Substitutions in a minibinder against an Ohtaekwangia Hsp90 ATPase activator homolog

The target is Activator of Hsp90 ATPase homolog 1-like protein from Ohtaekwangia.

Target sequence: MPEIRHLLGIIDPSGQKVFEALTANQDLVAWLTPTVQGQPFLNQMFKLEFGQETVDLKVTKHDNSSWVQWSCTGGEFEWLNTKVNFILEVNPQVTIVEFIHSDWQDSSRKFSEWSFNWALYLRSLKKYCESGTGSAYPNQMT

Starting binder: DEDEDIALFLDLDNPEKALIVLTAFVLWRYRRANPGASPEEIAEMRRRAEAEARRRLERLLRRRRQ

Structure prediction before any mutation:
């Protein structure tokens, strides 16, 4: 099964702030999409909308404030049963984020589109954590 | 491919910050390759990571100017 992978470093603030940015809908609206329904808490379901694209997710890992996993349970059919992972390694000046969107059925057009989309949204996450201002949908290209 | 991905997230207009991030990436790779490293080995990895990150940053900055 193919997977989308990105690796980035976020300089100050702390790894706790990066973790909080992944685990609260108030933060998700700032860097990912303004349309978030529900709360991204462990074992809770939430929905993301990117224009007409929607995905239903369940938070299936929240471990040790260092691994956040969202499992797709509905919405866009190519996302179904895929898992979005943010794996954090906190260092004194940098949090390393290993991003993995796994369990895609194939390397389809949607897979390639989301590989690019995720790079833009992870850049947004970095900007949000470092400066307080992200570039959430539809401004991810800026 | 992985090197291009790292470059996408580096702020090359701020080389000091880019060096900090690159050093952390290189060290992260070393530590994953050597999970049983002693404290002394980790200290050596950190020195090597900083040196390697400086070389990589110099190459990235040269390409950007060309």
């Amino acid at each position: 099964m193919p997977e989308i992978r990105h690796l980035l470093g976020i300089i100050d603030p702390s790894g706790q702030k990066v973790f909080e940015a992944l685990t609260a809908n108030q933060d998700l609206v700032a860097w990912l999409t303004p349309t978030v329904q529900g709360q991204p808490f462990l074992n809770q379901m939430f929905k993301l909308e990117f224009g007409q694209e929607t995905v239903d997710l369940k938070v299936t890992k929240h471990d040790n404030s260092s691994w956040v996993q969202w499992s797709c349970t509905g919405g866009e059919f190519e996302w179904l049963n895929t898992k979005v992972n943010f794996i954090l390694e906190v260092n004194p000046q940098v949090t390393i984020v290993e991003f993995i969107h796994s369990d895609w059925q194939d390397s389809s057009r949607k897979f390639s589109e989301w590989s690019f989309n995720w790079a833009l949204y992870l850049r947004s996450l970095k900007k949000y954590c470092e400066s307080g201002t992200g570039s959430a949908y539809p401004n991810q290209m800026t | 491919d992985e090197d291009e991905d790292i470059a996408l997230f580096l702020d090359l207009d701020n080389p000091e910050k880019a060096l900090i991030v690159l050093t952390a990436f290189v060290l992260w790779r070393y530590r994953r390759a050597n999970p049983g490293a002693s404290p002394e080995e980790i200290a050596e990895m950190r020195r090597r990571a900083e040196a390697e990150a400086r070389r990589r940053l110099e190459r990235l900055l040269r390409r950007r100017r060309q």

Every structure here is modelled, and every binding outcome is a prediction drawn from those models, not a measurement.

Step 1. Problem: Binder R32, on helix 2, forms a salt bridge with target E98. What does R32V do? Solution: It is predicted to improve binding and becomes the running best. V32 has no lasting target contact, while binder F9 gains target H6 and some helix 2 packing is lost. The bridge appears dispensable, but these contacts do not explain the gain.

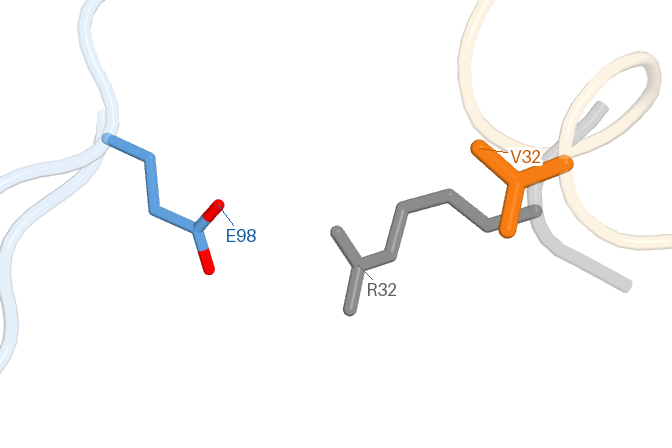
R32V beside target E98, with the old side chain gray, the new one orange and target residues blue. Throughout, dashed lines are the polar contacts of just the one model drawn; the description keeps to bonds found in a majority of the models.

Step 2. Problem: Binder F9, on helix 1, packs against target H6, L8, A119, L122 and R123. On helix 2, V21 meets target G9 and I11, A24 meets target V94, and W28 meets target L7, E89 and I96. How do F9Y, V21E, A24I and W28L fare together? Solution: Predicted affinity decreases sharply, and no reliable pose emerges. Added charge or bulk on nonpolar surfaces may be responsible, but no substitution is isolated.

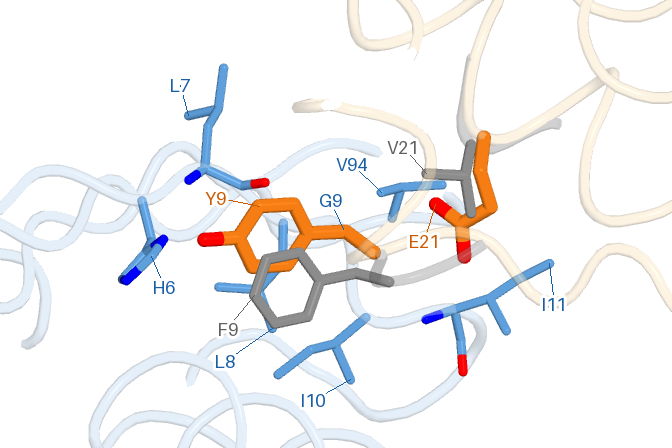
F9Y and V21E overlaid on the earlier pose, near target H6 through I11 and V94.

Step 3. Problem: Binder W28 rests on target L7, E89 and I96, while V32 has no steady partner. What follows from W28F with V32R? Solution: The pair is predicted to weaken binding. F28 keeps the same partners and R32 bridges to target E98 again. Step 1 makes the returning arginine the likelier cause.

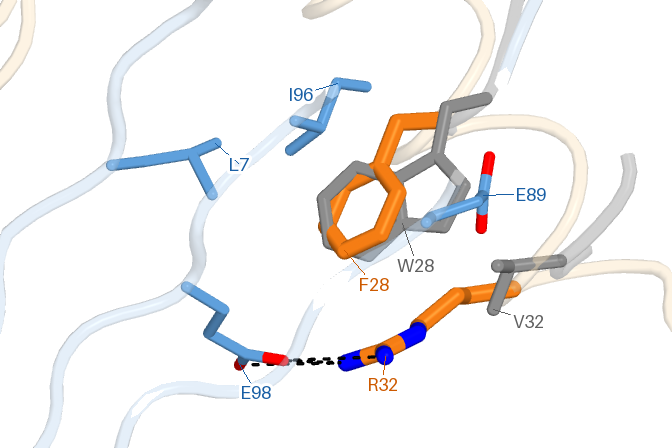
W28F and V32R with target L7, E89, I96 and E98.

Step 4. Problem: Binder F9 spans target H6, L8 and the helix bearing A119, L122 and R123; V21 covers target G9 and I11. What happens with F9L and V21S? Solution: They are predicted to impair binding severely. L9 reaches only target L7 and L8, S21 merely grazes the surface, and binder D5 loses its hydrogen bonds. The smaller side chains probably leave both sites underfilled.

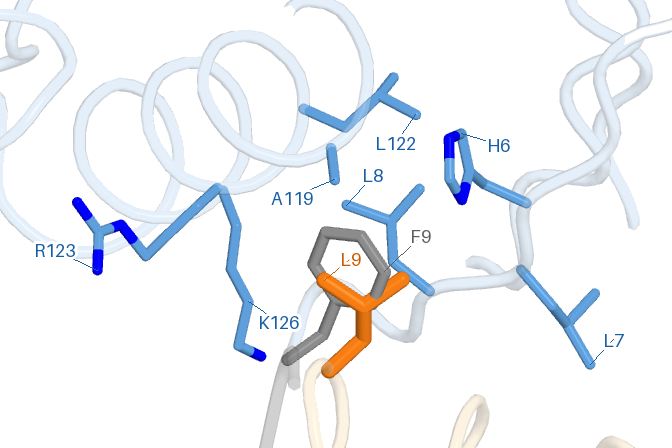
F9L among target H6, L7, L8, A119, L122, R123 and K126.

Step 5. Problem: Binder R29, on helix 2, makes no steady target contact. Does R29Q matter? Solution: Predicted affinity decreases steeply. Q29 also lacks a partner, and binder R31 gains a salt bridge to target E89, so the contacts leave the loss unexplained.

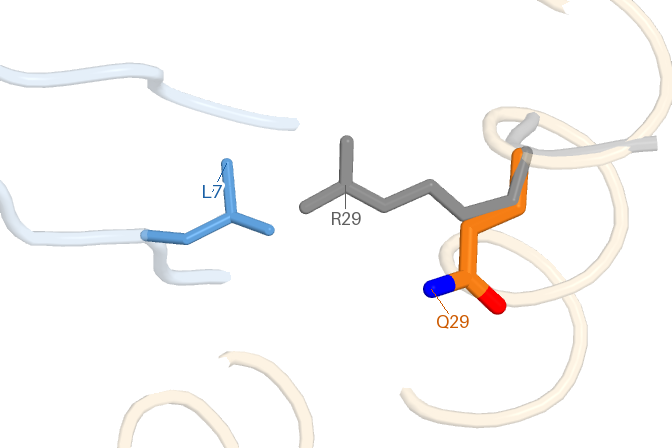
R29Q near target L7.

Step 6. Problem: Binder W28 lies against target L7, E89 and I96. What does W28Y do? Solution: Predicted binding is essentially unchanged, and W28 stays. Y28 gives up target L7 but hydrogen-bonds to target E98, while binder R29 and R31 gain salt bridges. The new polar contacts may just offset the lost packing.

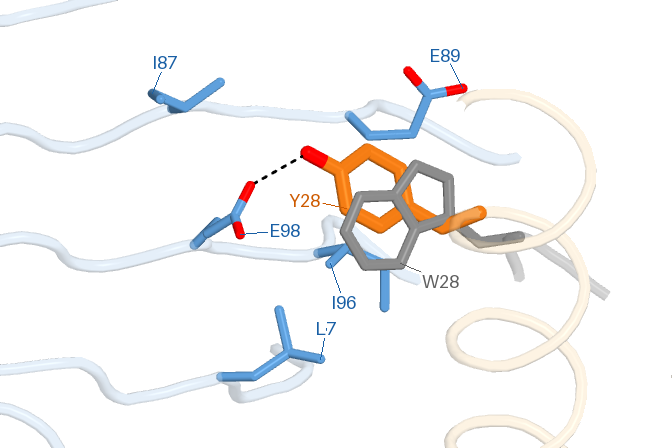
W28Y with target L7, I87, E89, I96 and E98.

Step 7. Problem: Binder I20, on helix 2, packs against target I11 and Q93; R29 has no steady partner. How do I20L and R29Q fare? Solution: The combination is predicted to weaken binding. L20 only brushes target Q93 and V94, and Q29 remains unpaired. The loss is milder than with R29Q alone, so leucine cannot simply be blamed.

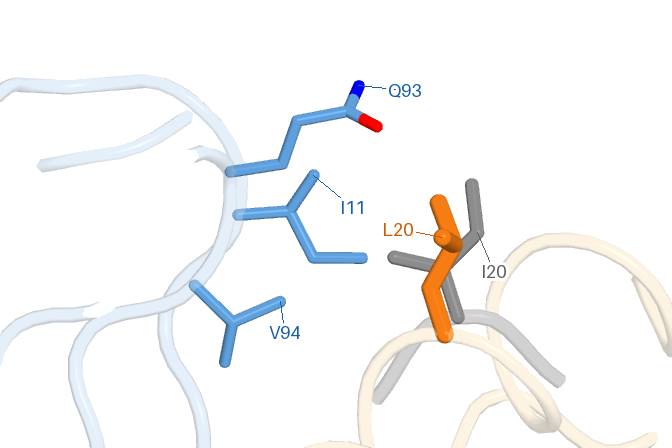
I20L near target I11, Q93 and V94.

Step 8. Problem: Binder K17, early in helix 2, leans on target I11. What is the effect of K17I? Solution: It is predicted to impair binding greatly, leaving no dependable pose. Lysine's long, flexible chain may cover I11 while keeping its charge in water, which a short, branched residue cannot mimic.

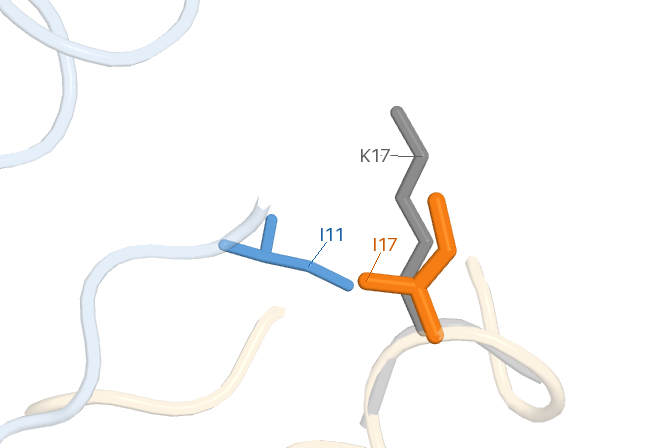
K17I overlaid on the earlier pose beside target I11.

Step 9. Problem: Binder F9 sits between target H6 and L8 and the helix around target L122, and V21 contacts target G9 and I11. What do F9S and V21I do? Solution: Predicted affinity decreases substantially. The binder shifts, with S9 scarcely reaching target I11 and K126, and I21 packing against target I11 and V94. Losing the ring plausibly removes an anchor, though V21I may contribute.

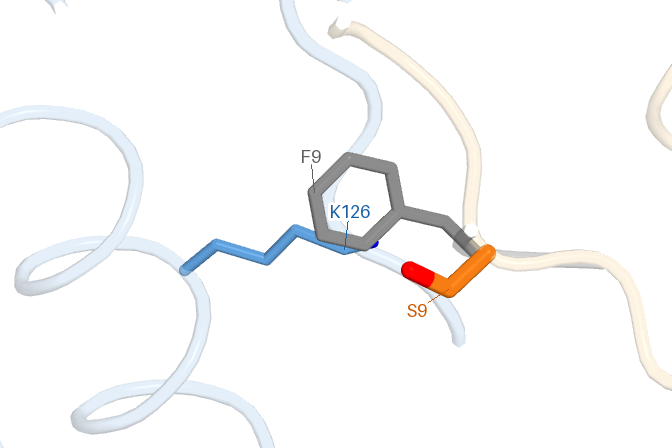
F9S near target K126, with the old binder overlaid on the new pose.

Step 10. Problem: Binder D5, on helix 1, hydrogen-bonds to target H6 and the L7 backbone. F9 packs around target L8 and L122, I20 against target I11 and Q93, and A24 against target V94. What comes of D5W, F9I, I20Y and A24V? Solution: The set is predicted to weaken binding drastically, and its placement is uncertain. Lost hydrogen bonds, the missing ring or crowding could each contribute.

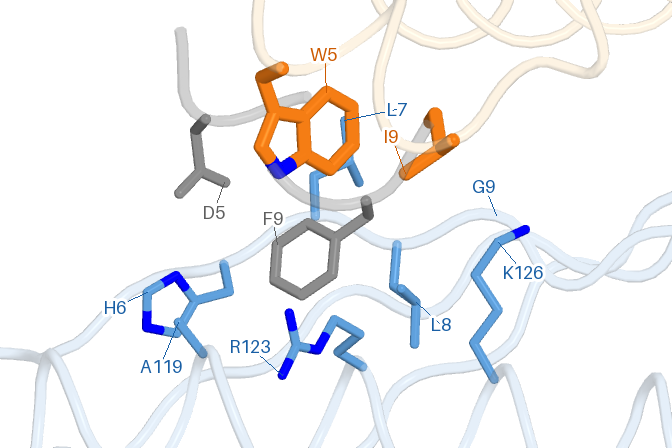
F9I and D5W near target H6 through G9, A119, R123 and K126.

Step 11. Problem: Binder R29 has no lasting partner on the target. What does R29W do? Solution: Predicted affinity decreases markedly. W29 packs against target L7, but binder D5 loses its bond to that residue's backbone and W28 loses target E89. The bulky ring may displace more useful interactions.

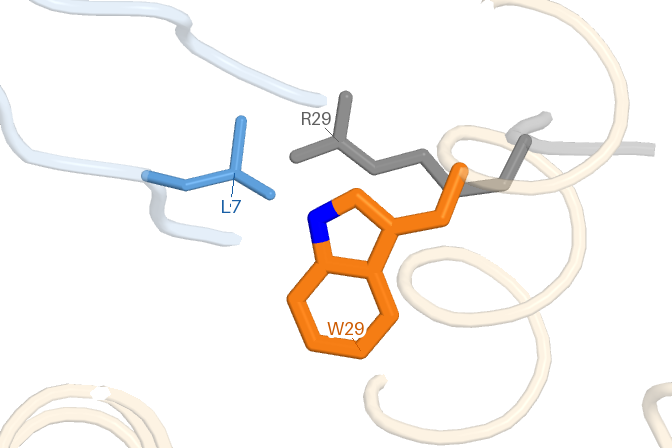
R29W beside target L7.

Step 12. Problem: Binder F9 contacts target H6, L8, A119, L122 and R123, while R29 contacts nothing steadily. How do F9V and R29H fare? Solution: They are predicted to impair binding heavily, with no trustworthy pose. Valine is probably too short for the F9 site, but earlier losses at position 29 leave either substitution suspect.

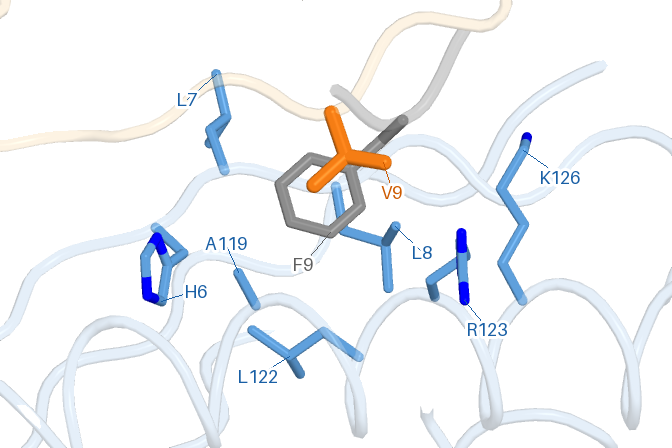
F9V among target H6, L7, L8, A119, L122, R123 and K126.

Step 13. Problem: Binder D5 bonds to target H6 and the L7 backbone, and F25, on helix 2, packs against target L7. What follows from D5E with F25I? Solution: The pair is predicted to strengthen binding and joins R32V in the running best. E5 keeps just the H6 bond, I25 packs against target L8, and binder W28 regains target E98. Compact isoleucine may fit the strand better, though the credit cannot be divided.

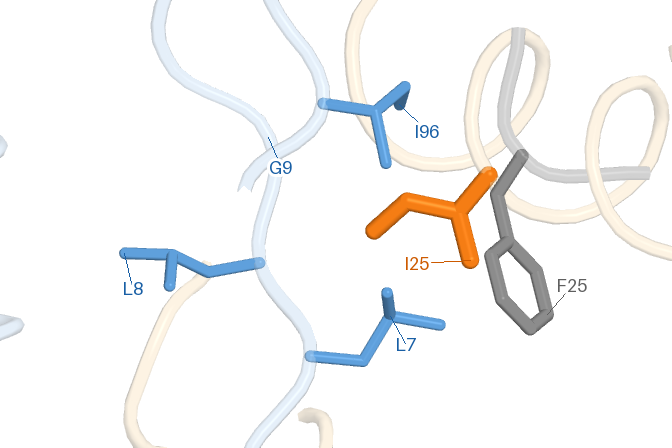
F25I with target L7, L8, G9 and I96.

Step 14. Problem: Binder A24 packs against target V94, and R31, on helix 2, bridges to target E89. What happens with A24L and R31V? Solution: Predicted affinity decreases sharply, and no convincing pose remains. Crowding at V94, the lost charge pair or both could be responsible.

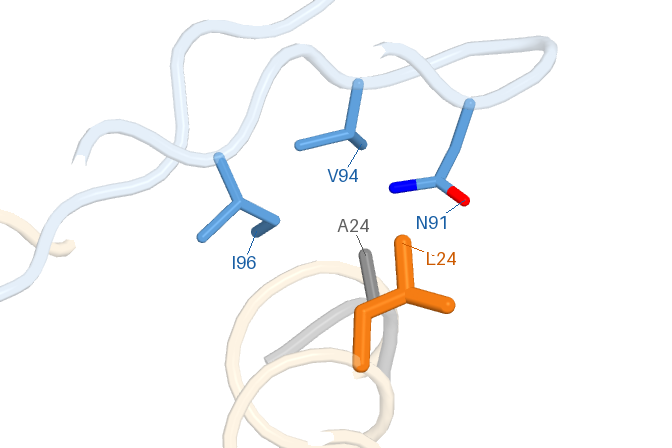
A24L near target N91, V94 and I96.

Step 15. Problem: Binder L8, on helix 1, grazes target A119 and R123. W28 packs against target L7, E89, I96 and E98, R29 brushes target L7, and A43, on helix 3, has no steady partner. What do L8Q, W28F, R29Q and A43E do? Solution: Together they are predicted to improve binding, and all enter the running best. Q8 hydrogen-bonds to target R123, F28 keeps its predecessor's partners except E98, Q29 packs against target L7, and E43 stays unpaired. Binder I25 adds target I96. The new bond may help, but nothing is isolated; the effect of R29Q seems to depend on its surroundings.

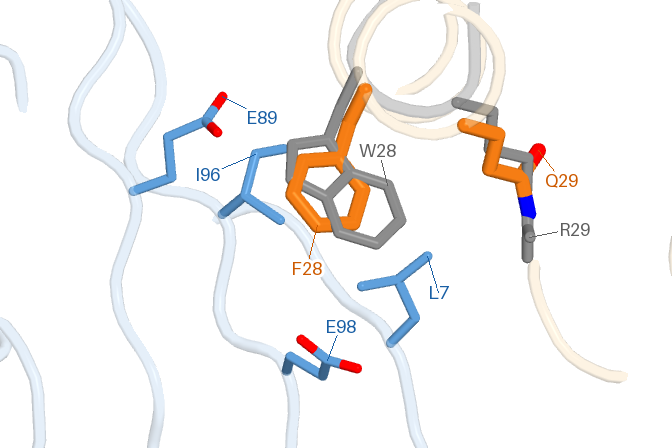
W28F and R29Q with target L7, E89, I96 and E98.

Step 16. Problem: Binder E5 hydrogen-bonds to target H6. What does E5Y do? Solution: Predicted affinity holds about level, so E5 stays. Y5 keeps that bond, packs against H6 and bonds to the target L7 backbone. The extra contacts bring no evident benefit, suggesting a tolerant position.

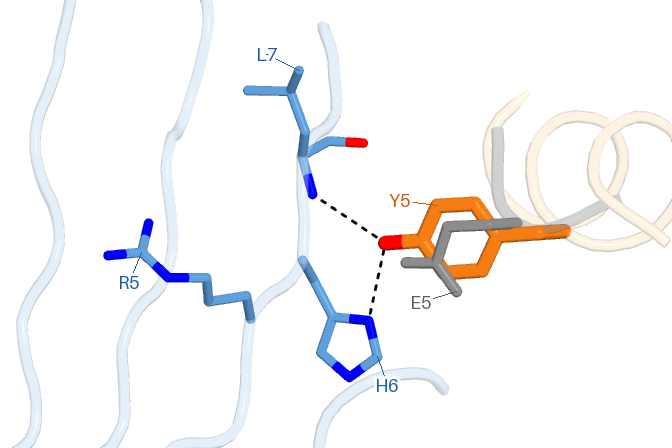
E5Y with target R5, H6 and L7.

Step 17. Problem: Binder A24 sits against target V94. What does A24L do alone? Solution: It is predicted to weaken binding severely, with no reliable pose. Leucine probably cannot fit where helix 2 lies close to the target strand, which could also account for step 14.

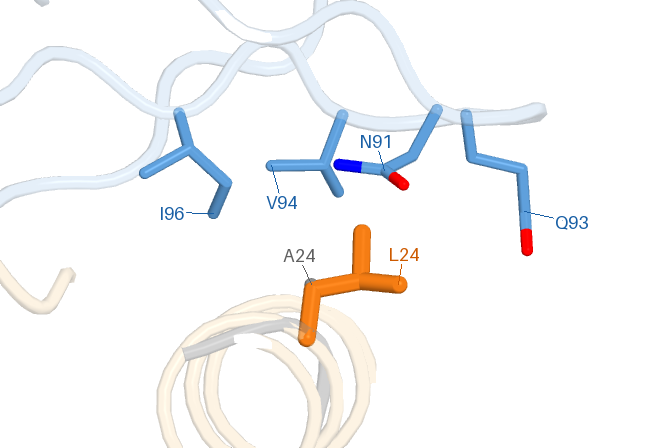
A24L overlaid on the earlier pose, near target N91, Q93, V94 and I96.

The best design overall comes from step 15. It carries D5E, L8Q, F25I, W28F, R29Q, R32V and A43E, has a confidently modelled interface, and is predicted to bind far better than the start.

Final binder: DEDEEIAQFLDLDNPEKALIVLTAIVLFQYRVANPGASPEEIEEMRRRAEAEARRRLERLLRRRRQ

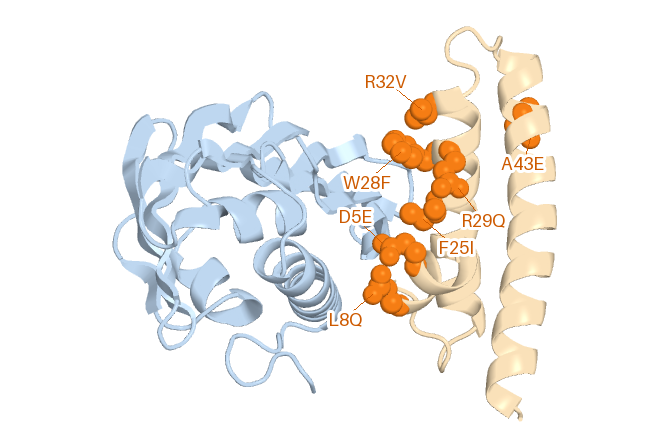
The final complex, with the target pale blue, the binder pale orange and the changed side chains as orange spheres.

On binder helix 1, the predictions favor keeping F9 between the target's H6 and L8 and its A119, L122 and R123. Every variant replacing it fares much worse, although each carries other substitutions too. Beside it, they favor a hydrogen-bond partner for target H6 at position 5, and the best design pairs Q8 with target R123.

On binder helix 2, they favor long, flexible K17 and nonpolar V21 over target I11, I20 by target Q93, and small A24 against target V94. I25 and an aromatic residue at 28 cover target L7 and I96, while R31 pairs with target E89. They disfavor bulk at 24, isoleucine at 17, tryptophan at 29 and arginine at 32, despite its salt bridge. Position 29 is sensitive, with glutamine succeeding only alongside other changes.